# Nanobody design review: coatomer beta subunit

The target was the coatomer beta subunit from Mesangiospermae.

Target sequence, possibly a single domain: MASSSSGTPIPAPEAVQVLVSSLVDESPLVRDASMASLKDVATLNPLLVLDRCSAVARGGRRRFGNMAGVFQVMSFGVGALDKKDVDPSFMVKLAKLATAEMISSKGLNADWQRAAAWLLVSIGSHLPDLMMEEIFLHL

Starting nanobody, numbered sequentially along the chain: QVQLQESGGGLVQAGGSLRLSCAVSGITVSRAAMYWYRQAPGKQRELVAIILTEAFKDYADSAKGRFTISRDNTKNTVYLQMDNLKPEDTAVYYCNAGVFGDEYWGQGTQVTVSS

The two are predicted to dock like this:
């Protein structure tokens, strides 16, 4: 028995998830390749990439590894959004991820705190009032 | 093509002041996270200052109270005003920008503080 799926090819969320998980691989070559691939996917479907990255960022603090690549891809993905796709409530969720990461250490030397700052600035390119509010309230 | 070009370095006596400039082209400084780093010989590159907006500036402990980061959006330029310089501040100073997931570095400018 065969069932047909919808005819429109969509980048598979599972494949995007594998790429996102590879952003924290121990191999710099794997990390760099994953970053390049995710930027290519985000050019075509930034919302899918943002969804997968944000899920990892919400859950990933307790695991291990450097989350800098995840925030860097999110910063790229926000930059790739068309204005029609900028959902303010989703942008609030991303901004809170960014400010939470920036607060977690007093230093700004860690790569992922820098990448989180990049995400916040990218959000501000679409919604400058949101960026300013997050700075005033949390930073 | 994004370019960051530092200037304003040189030799200065301890207690003196210098202002570094980072002229930026290819991106807009008001839409980037802008940083100053420095690297002394044999040491790792270290963060000196960050500006995200006029409302958010931060400094390494070694720079607080002596250094001021600022920007001029009309000239697309970022500055580092360095006061009360010490021999420990001797380093190559680098401008750095982060925008939309990409990172850019300048070539650096040498600051030498003599006693």
């Amino acid at each position: 028995m065969a069932s047909s799926s919808s005819g429109t090819p969509i980048p598979a969320p599972e494949a995007v998830q594998v790429l996102v998980s590879s952003l924290v691989d121990e191999s710099p070559l794997v990390r760099d390749a994953s970053m390049a691939s995710l930027k290519d996917v985000a050019t075509l479907n930034p919302l899918l990439v943002l969804d997968r990255c944000s899920a990892v960022a919400r859950g990933g603090r307790r695991r291990f590894g450097n989350m800098a690549g995840v925030f860097q891809v999110m910063s790229f993905g926000v930059g790739a959004l068309d204005k029609k796709d900028v959902d303010p409530s989703f942008m609030v969720k991303l901004a809170k991820l960014a400010t939470a990461e920036m607060i977690s250490s007093k230093g700004l030397n860690a790569d992922w705190q820098r990448a989180a700052a990049w995400l916040l600035v990218s959000i501000g390119s679409h919604l400058p009032d949101l960026m300013m509010e997050e700075i005033f309230l949390h930073l | 093509q994004v370019q960051l070009q530092e200037s304003g370095g040189g030799l200065v006596q301890a207690g003196g002041s210098l202002r570094l400039s980072c002229a930026v082209s290819g991106i807009t400084v008001s839409r980037a996270a802008m940083y100053w780093y420095r690297q002394a010989p044999g040491k790792q590159r270290e963060l000196v200052a960050i500006i995200l907006t006029e409302a958010f500036k931060d400094y390494a402990d070694s720079a607080k109270g002596r250094f001021t980061i600022s920007r001029d959006n009309t000239k697309n330029t970022v500055y580092l005003q360095m006061d009360n310089l010490k021999p420990e501040d001797t380093a190559v100073y680098y401008c750095n920008a982060g925008v939309f997931g990409d990172e850019y570095w300048g070539q650096g400018t040498q600051v030498t503080v003599s006693s």

All structures and binding outcomes here were computed rather than measured.

## Y35->D

Y35->D appeared to impair predicted binding severely. In the parent sequence, Y35 of CDR1 lay against target R114 and W118 and hydrogen-bonded to the latter, whereas the variant could not be placed reliably. Aspartate might seem a natural partner for arginine, but it probably lacked the reach and surface to replace the ring.

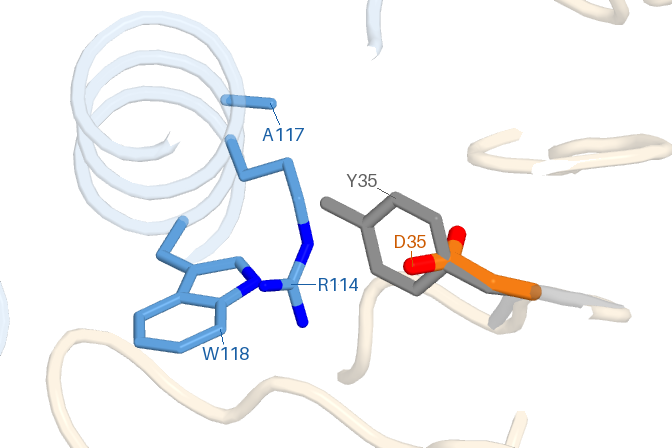
Y35->D overlaid on the parent pose near target R114, A117 and W118, with the old side chain gray, the new one orange and target residues blue. Only one of the repeated predictions is pictured each time, with dashes for its possible hydrogen bonds; a bond that most other predictions lack is treated as absent in the text.

## F100->V

As for F100->V, the binder was predicted to bind more loosely. F100 in CDR3 had covered target G79, S122 and S125, small helical residues that leave room for a flat ring. No dependable pose emerged with valine, whose short, branched side chain may have fitted that surface poorly.

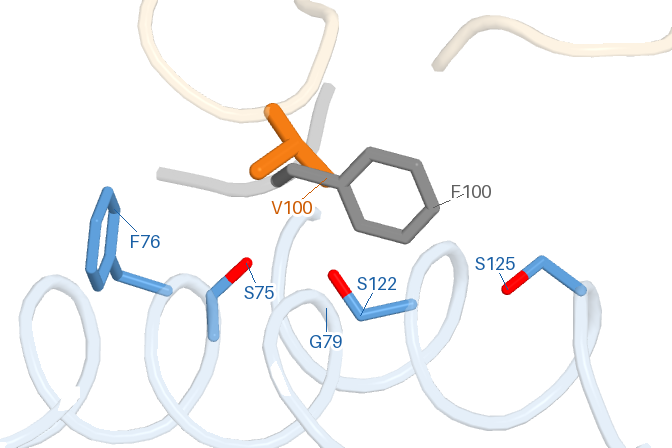
F100->V with target S75, F76, G79, S122 and S125.

## G98->Y

For G98->Y, the computed binding verdict was strongly unfavorable. G98 in CDR3 had only grazed target W118, and the variant had no well-defined binding mode. There may have been no room for a side chain, or the loop may have needed glycine's backbone freedom.

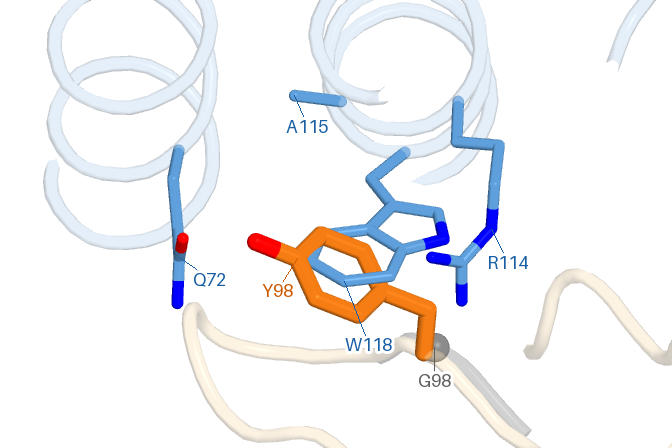
G98->Y overlaid on the parent pose, with target Q72, R114, A115 and W118.

## T53->V + D102->W

With T53->V + D102->W, the modelled binder held the target less firmly. T53 in CDR2 had rested on target M131, M132 and I135, while D102 in CDR3 had formed a salt bridge with target K39. Removing the lysine's polar partner was a plausible cost, but the new pose was uncertain and neither mutation was tested alone.

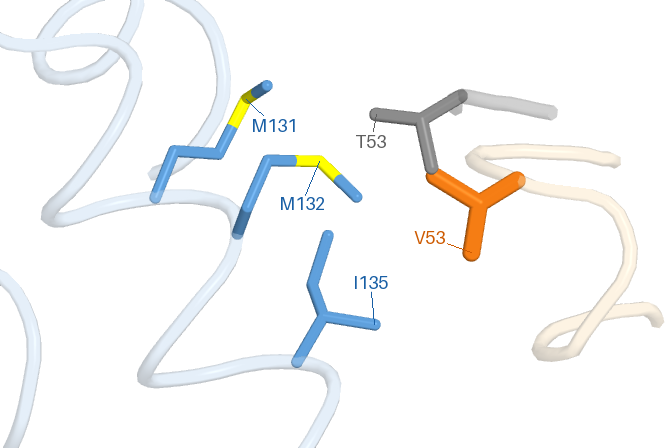
T53->V with target M131, M132 and I135.

## F56->L + F100->Y

F56->L + F100->Y appeared to weaken predicted binding greatly. F56 in CDR2 had met hydrophobic target I135 and L139, and binder F100 had covered the patch around target G79. Leucine offers less surface and tyrosine adds a hydroxyl that needs accommodating, so either could have hurt. No trustworthy pose was available to distinguish them.

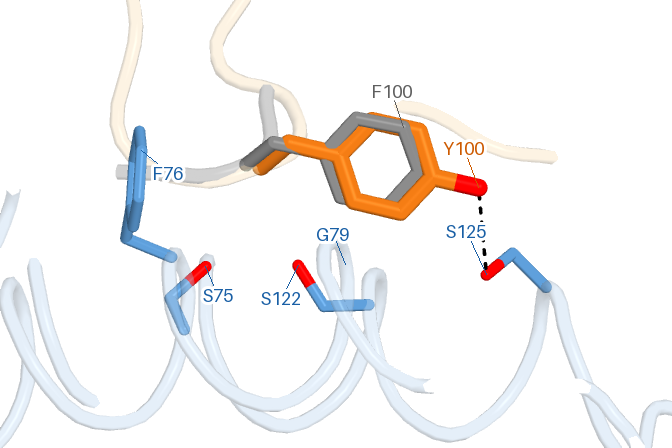
F100->Y with target S75, F76, G79, S122 and S125.

## R31->S + G98->D

In the case of R31->S + G98->D, much looser binding was predicted. R31 in CDR1 had only brushed target V121, as binder G98 had target W118, and the variant's placement was unresolved. Such light contacts explained little, although crowding a charge against the tryptophan could have been costly.

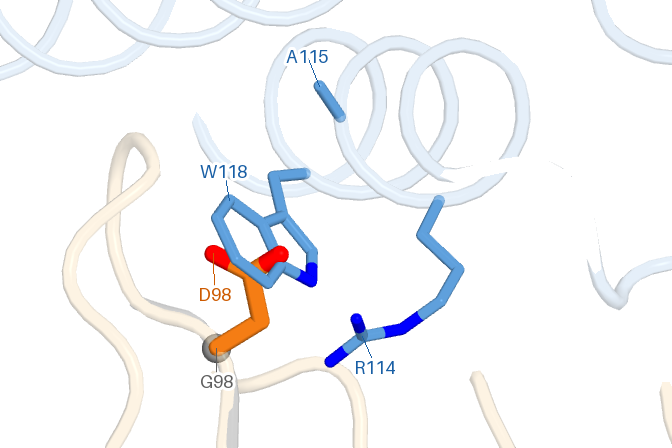
G98->D overlaid on the parent pose, with target R114, A115 and W118.

## F100->I

For F100->I, the predicted effect on binding was strongly unfavorable. The ring that had covered target G79, S122 and S125 was gone, and no convincing pose remained. Together with the valine result, this suggested that hydrophobicity alone was insufficient and that branching next to the backbone suited this position poorly.

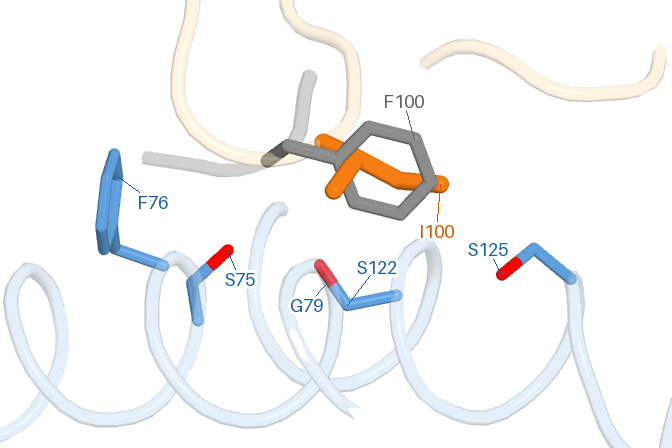
F100->I with target S75, F76, G79, S122 and S125.

## V99->Y

With V99->Y, the binder was predicted to hold the target more firmly, and this variant became the parent sequence. Neither residue at this CDR3 position made a steady target contact, but binder R31 gained one with target S125. The benefit may have been indirect, perhaps through loop shape.

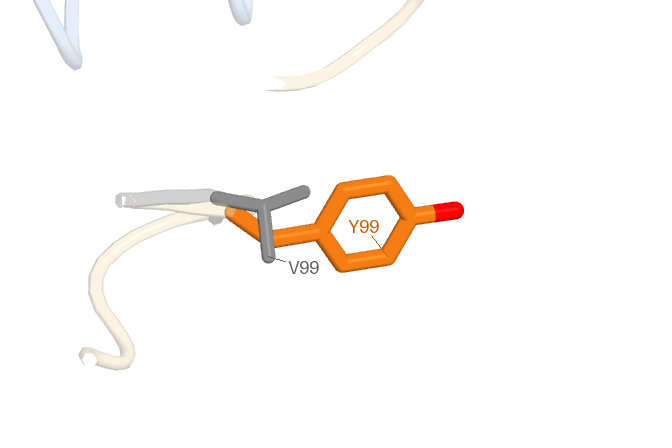
V99->Y, with no target residue close enough to be drawn.

## A33->V + F100->N

A33->V + F100->N appeared to improve predicted binding, and both mutations were carried forward. In CDR1, A33 had scarcely reached target W118 and V121, whereas valine sat against both and A117. Binder N100 exchanged the ring's packing for a hydrogen bond to target S122.

Elsewhere, binder L52 lost contact with target A117, and binder G101 lost its backbone hydrogen bond to target Q72. Better filling of the hydrophobic helix face may have outweighed these losses, but neither mutation could be credited separately.

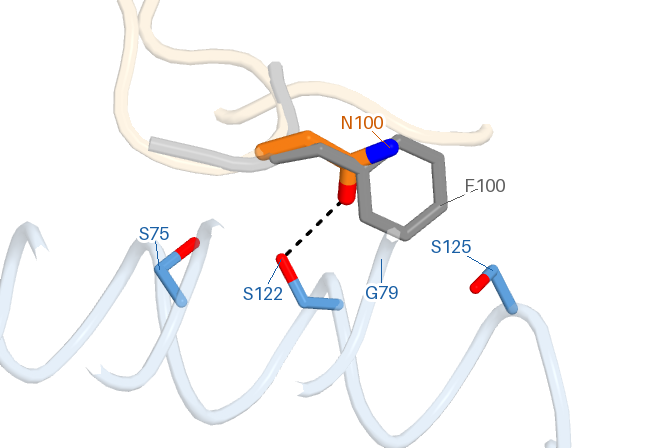
F100->N with target S75, G79, S122 and S125.

## T53->K

As for T53->K, the binder was predicted to bind far more loosely. Threonine had nestled against target M131 and M132, and the lysine variant could not be positioned with confidence. A long, charged side chain probably suited this nonpolar patch badly.

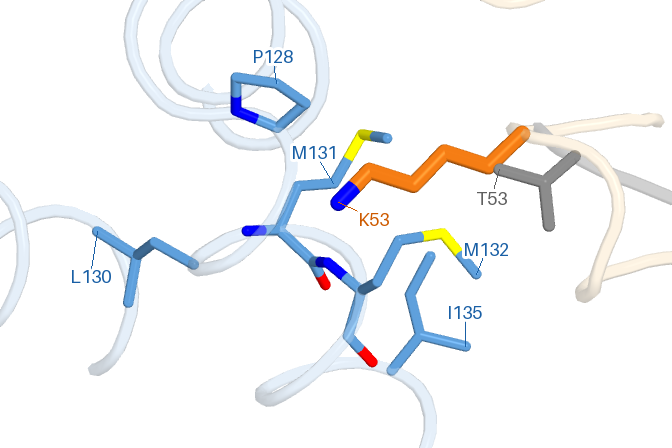
T53->K overlaid on the parent pose, with target P128, L130, M131, M132 and I135.

## N100->T + D102->F

For N100->T + D102->F, the computed verdict on binding was strongly unfavorable. The parent residues had supplied a hydrogen bond to target S122 and a salt bridge to target K39, and the variant gave no reliable pose. Threonine branches like valine and isoleucine, while phenylalanine cannot replace a carboxylate, so both were plausible liabilities.

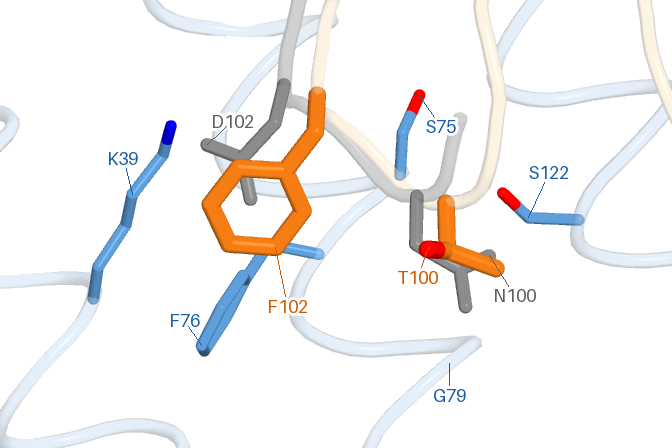
N100->T + D102->F with target K39, S75, F76, G79 and S122.

## G98->W

With G98->W, the modelled binder held the target far less firmly. Glycine's glancing contact with target W118 gave way to an uncertain pose. As with tyrosine, the likely difficulty was bulk in a tight space or a distorted CDR3.

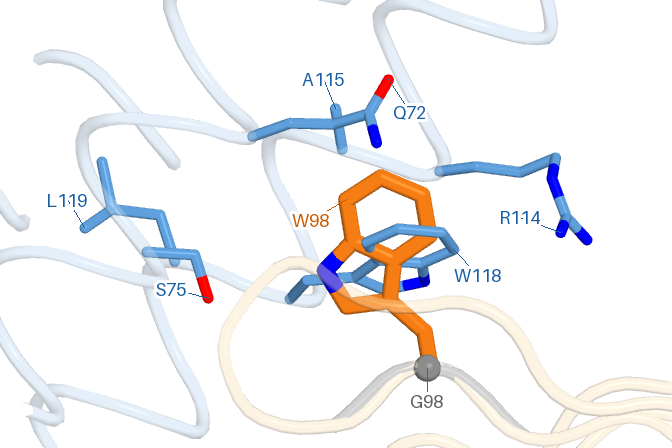
G98->W overlaid on the parent pose, with target residues including Q72, S75, R114 and W118.

## D102->N

D102->N appeared to strengthen predicted binding and joined the parent sequence. The salt bridge to target K39 became a hydrogen bond, so a negative charge was evidently dispensable. A neutral amide may have kept the polar contact while costing less to remove from water.

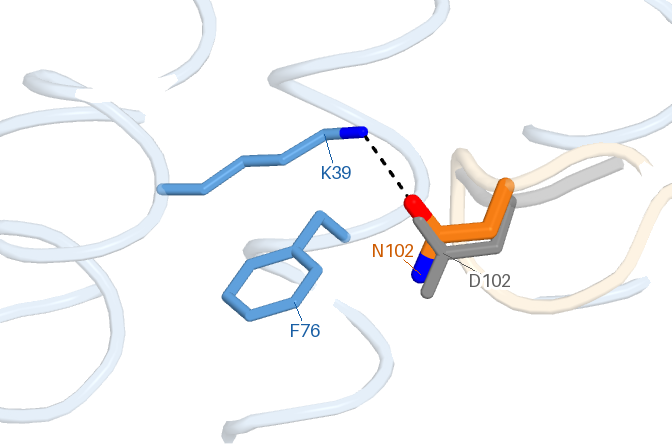
D102->N with target K39 and F76.

## A55->L

In the case of A55->L, predicted binding was about the same as for the parent sequence, and alanine was retained. Leucine turned a faint CDR2 contact with target M132 into fuller packing, but the added surface apparently contributed little.

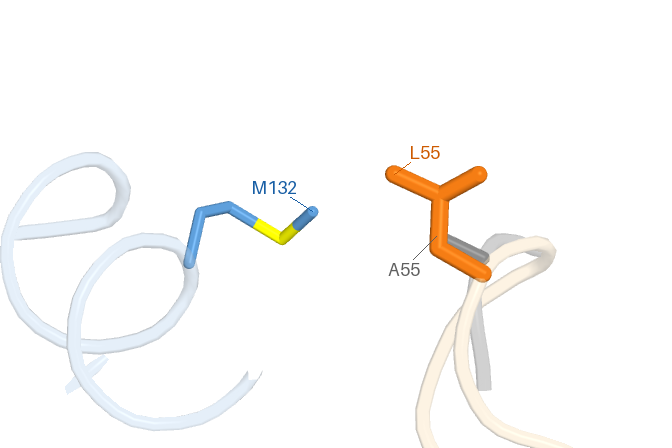
A55->L with target M132.

## Y35->W + N100->S

For Y35->W + N100->S, the binding prediction was strongly unfavorable. Binder W35 lay against target R114, A117 and W118 but lacked tyrosine's hydrogen bond to W118. Binder S100 lost the bond to target S122 and only skimmed V121, G124 and S125.

The pose also shifted. Binder L52 and F56 reached target M102, and binder D58 hydrogen-bonded to target Q113. Meanwhile, binder R31 left target S125, and binder V33 left target A117 and W118. The larger ring may have displaced the nanobody, although the serine's share was unknown.

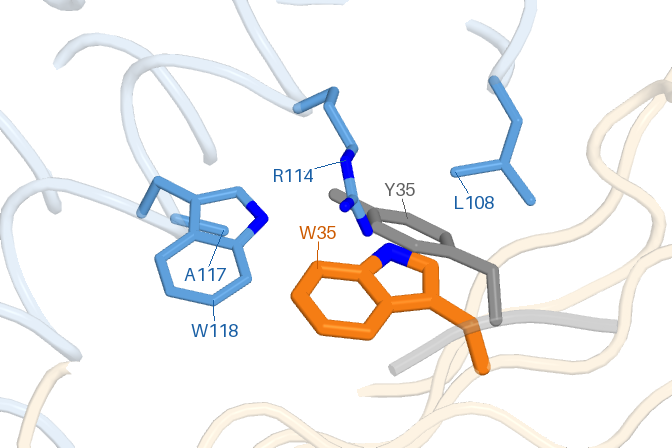
Y35->W with target L108, R114, A117 and W118.

## G98->S + G101->L

With G98->S + G101->L, the binder was expected to hold the target much less firmly. Binder G98 had lightly touched target W118, and the backbone of binder G101 had hydrogen-bonded to target K39 and S75. The variant had no clear pose. Replacing either glycine could have disturbed the loop geometry behind those bonds.

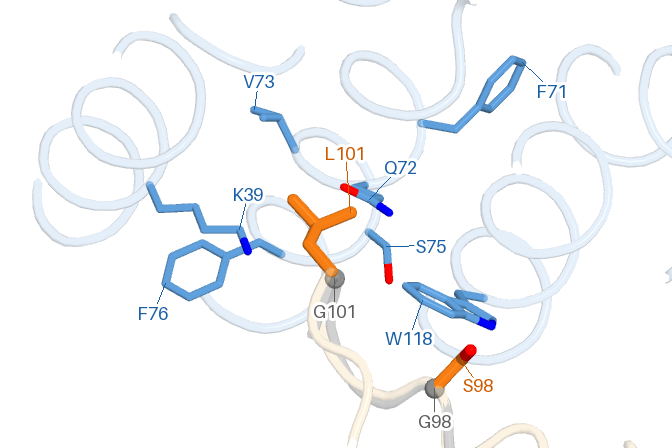
G98->S + G101->L overlaid on the parent pose, with target residues including K39, Q72, S75 and W118.

## R31->K + N100->F

R31->K + N100->F appeared to improve predicted binding, and both mutations were kept. Binder K31 preserved the contact with target S125, while the restored F100 traded a hydrogen bond for packing across target G79, S122 and S125. This hinted that the earlier gain with asparagine owed more to A33->V, though neither pair was separated.

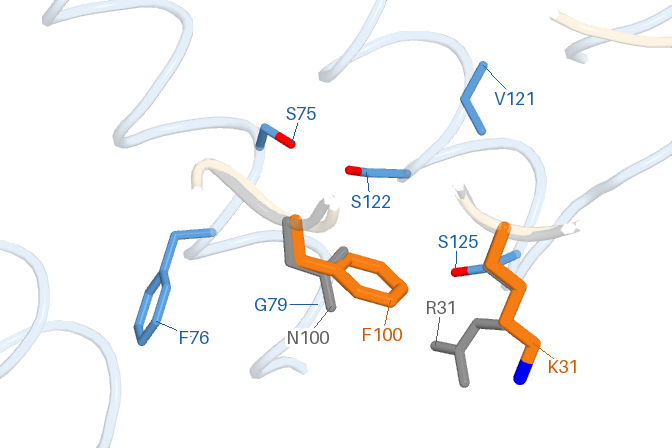
R31->K + N100->F with target S75, F76, G79, V121, S122 and S125.

## R31->K + A33->V + V99->Y + D102->N

The best design carried these four mutations and was predicted to bind far better than the starting nanobody, with a confidently modelled interface.

Final sequence: QVQLQESGGGLVQAGGSLRLSCAVSGITVSKAVMYWYRQAPGKQRELVAIILTEAFKDYADSAKGRFTISRDNTKNTVYLQMDNLKPEDTAVYYCNAGYFGNEYWGQGTQVTVSS

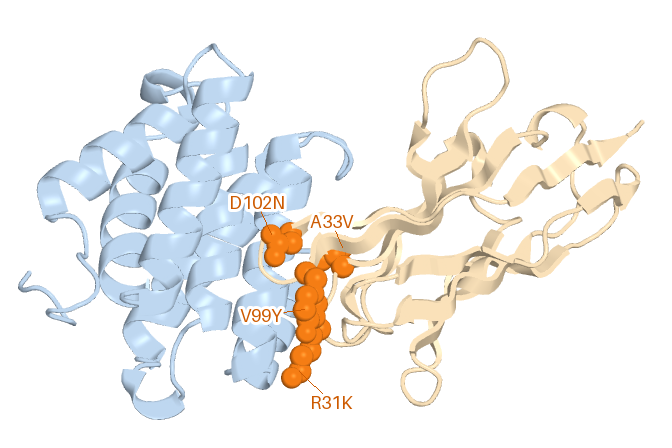
The final complex, with the target pale blue, the binder pale orange and side chains differing from the start as orange spheres.

## What the target wants from a binder

The predictions favored an interface centered on the target helix bearing R114, A117, W118 and V121. Target R114 took hydrogen bonds from binder Y37 and N96 and a salt bridge from binder E103, none of which was varied. Binder Y35 supplied a ring and a hydrogen bond to target W118, and binder V33 added compact hydrophobic packing. Alongside, binder I50, L52, T53 and F56 covered nonpolar target residues, including L108, V121, M131, M132 and I135.

In CDR3, the favored pattern was glycine at 98 and 101, tyrosine at 99 despite its lack of steady contact, a flat phenylalanine at 100, and a neutral amide at 102 facing target K39. Asparagine at 100 was workable alongside V33.

The clearest things to avoid in the binder were aspartate at 35, lysine at 53, bulk at 98, and valine or isoleucine at 100. Tryptophan at 35, leucine at 56 or 101, smaller substitutions at 98 and aromatics at 102 were also disfavored, but only in paired mutations.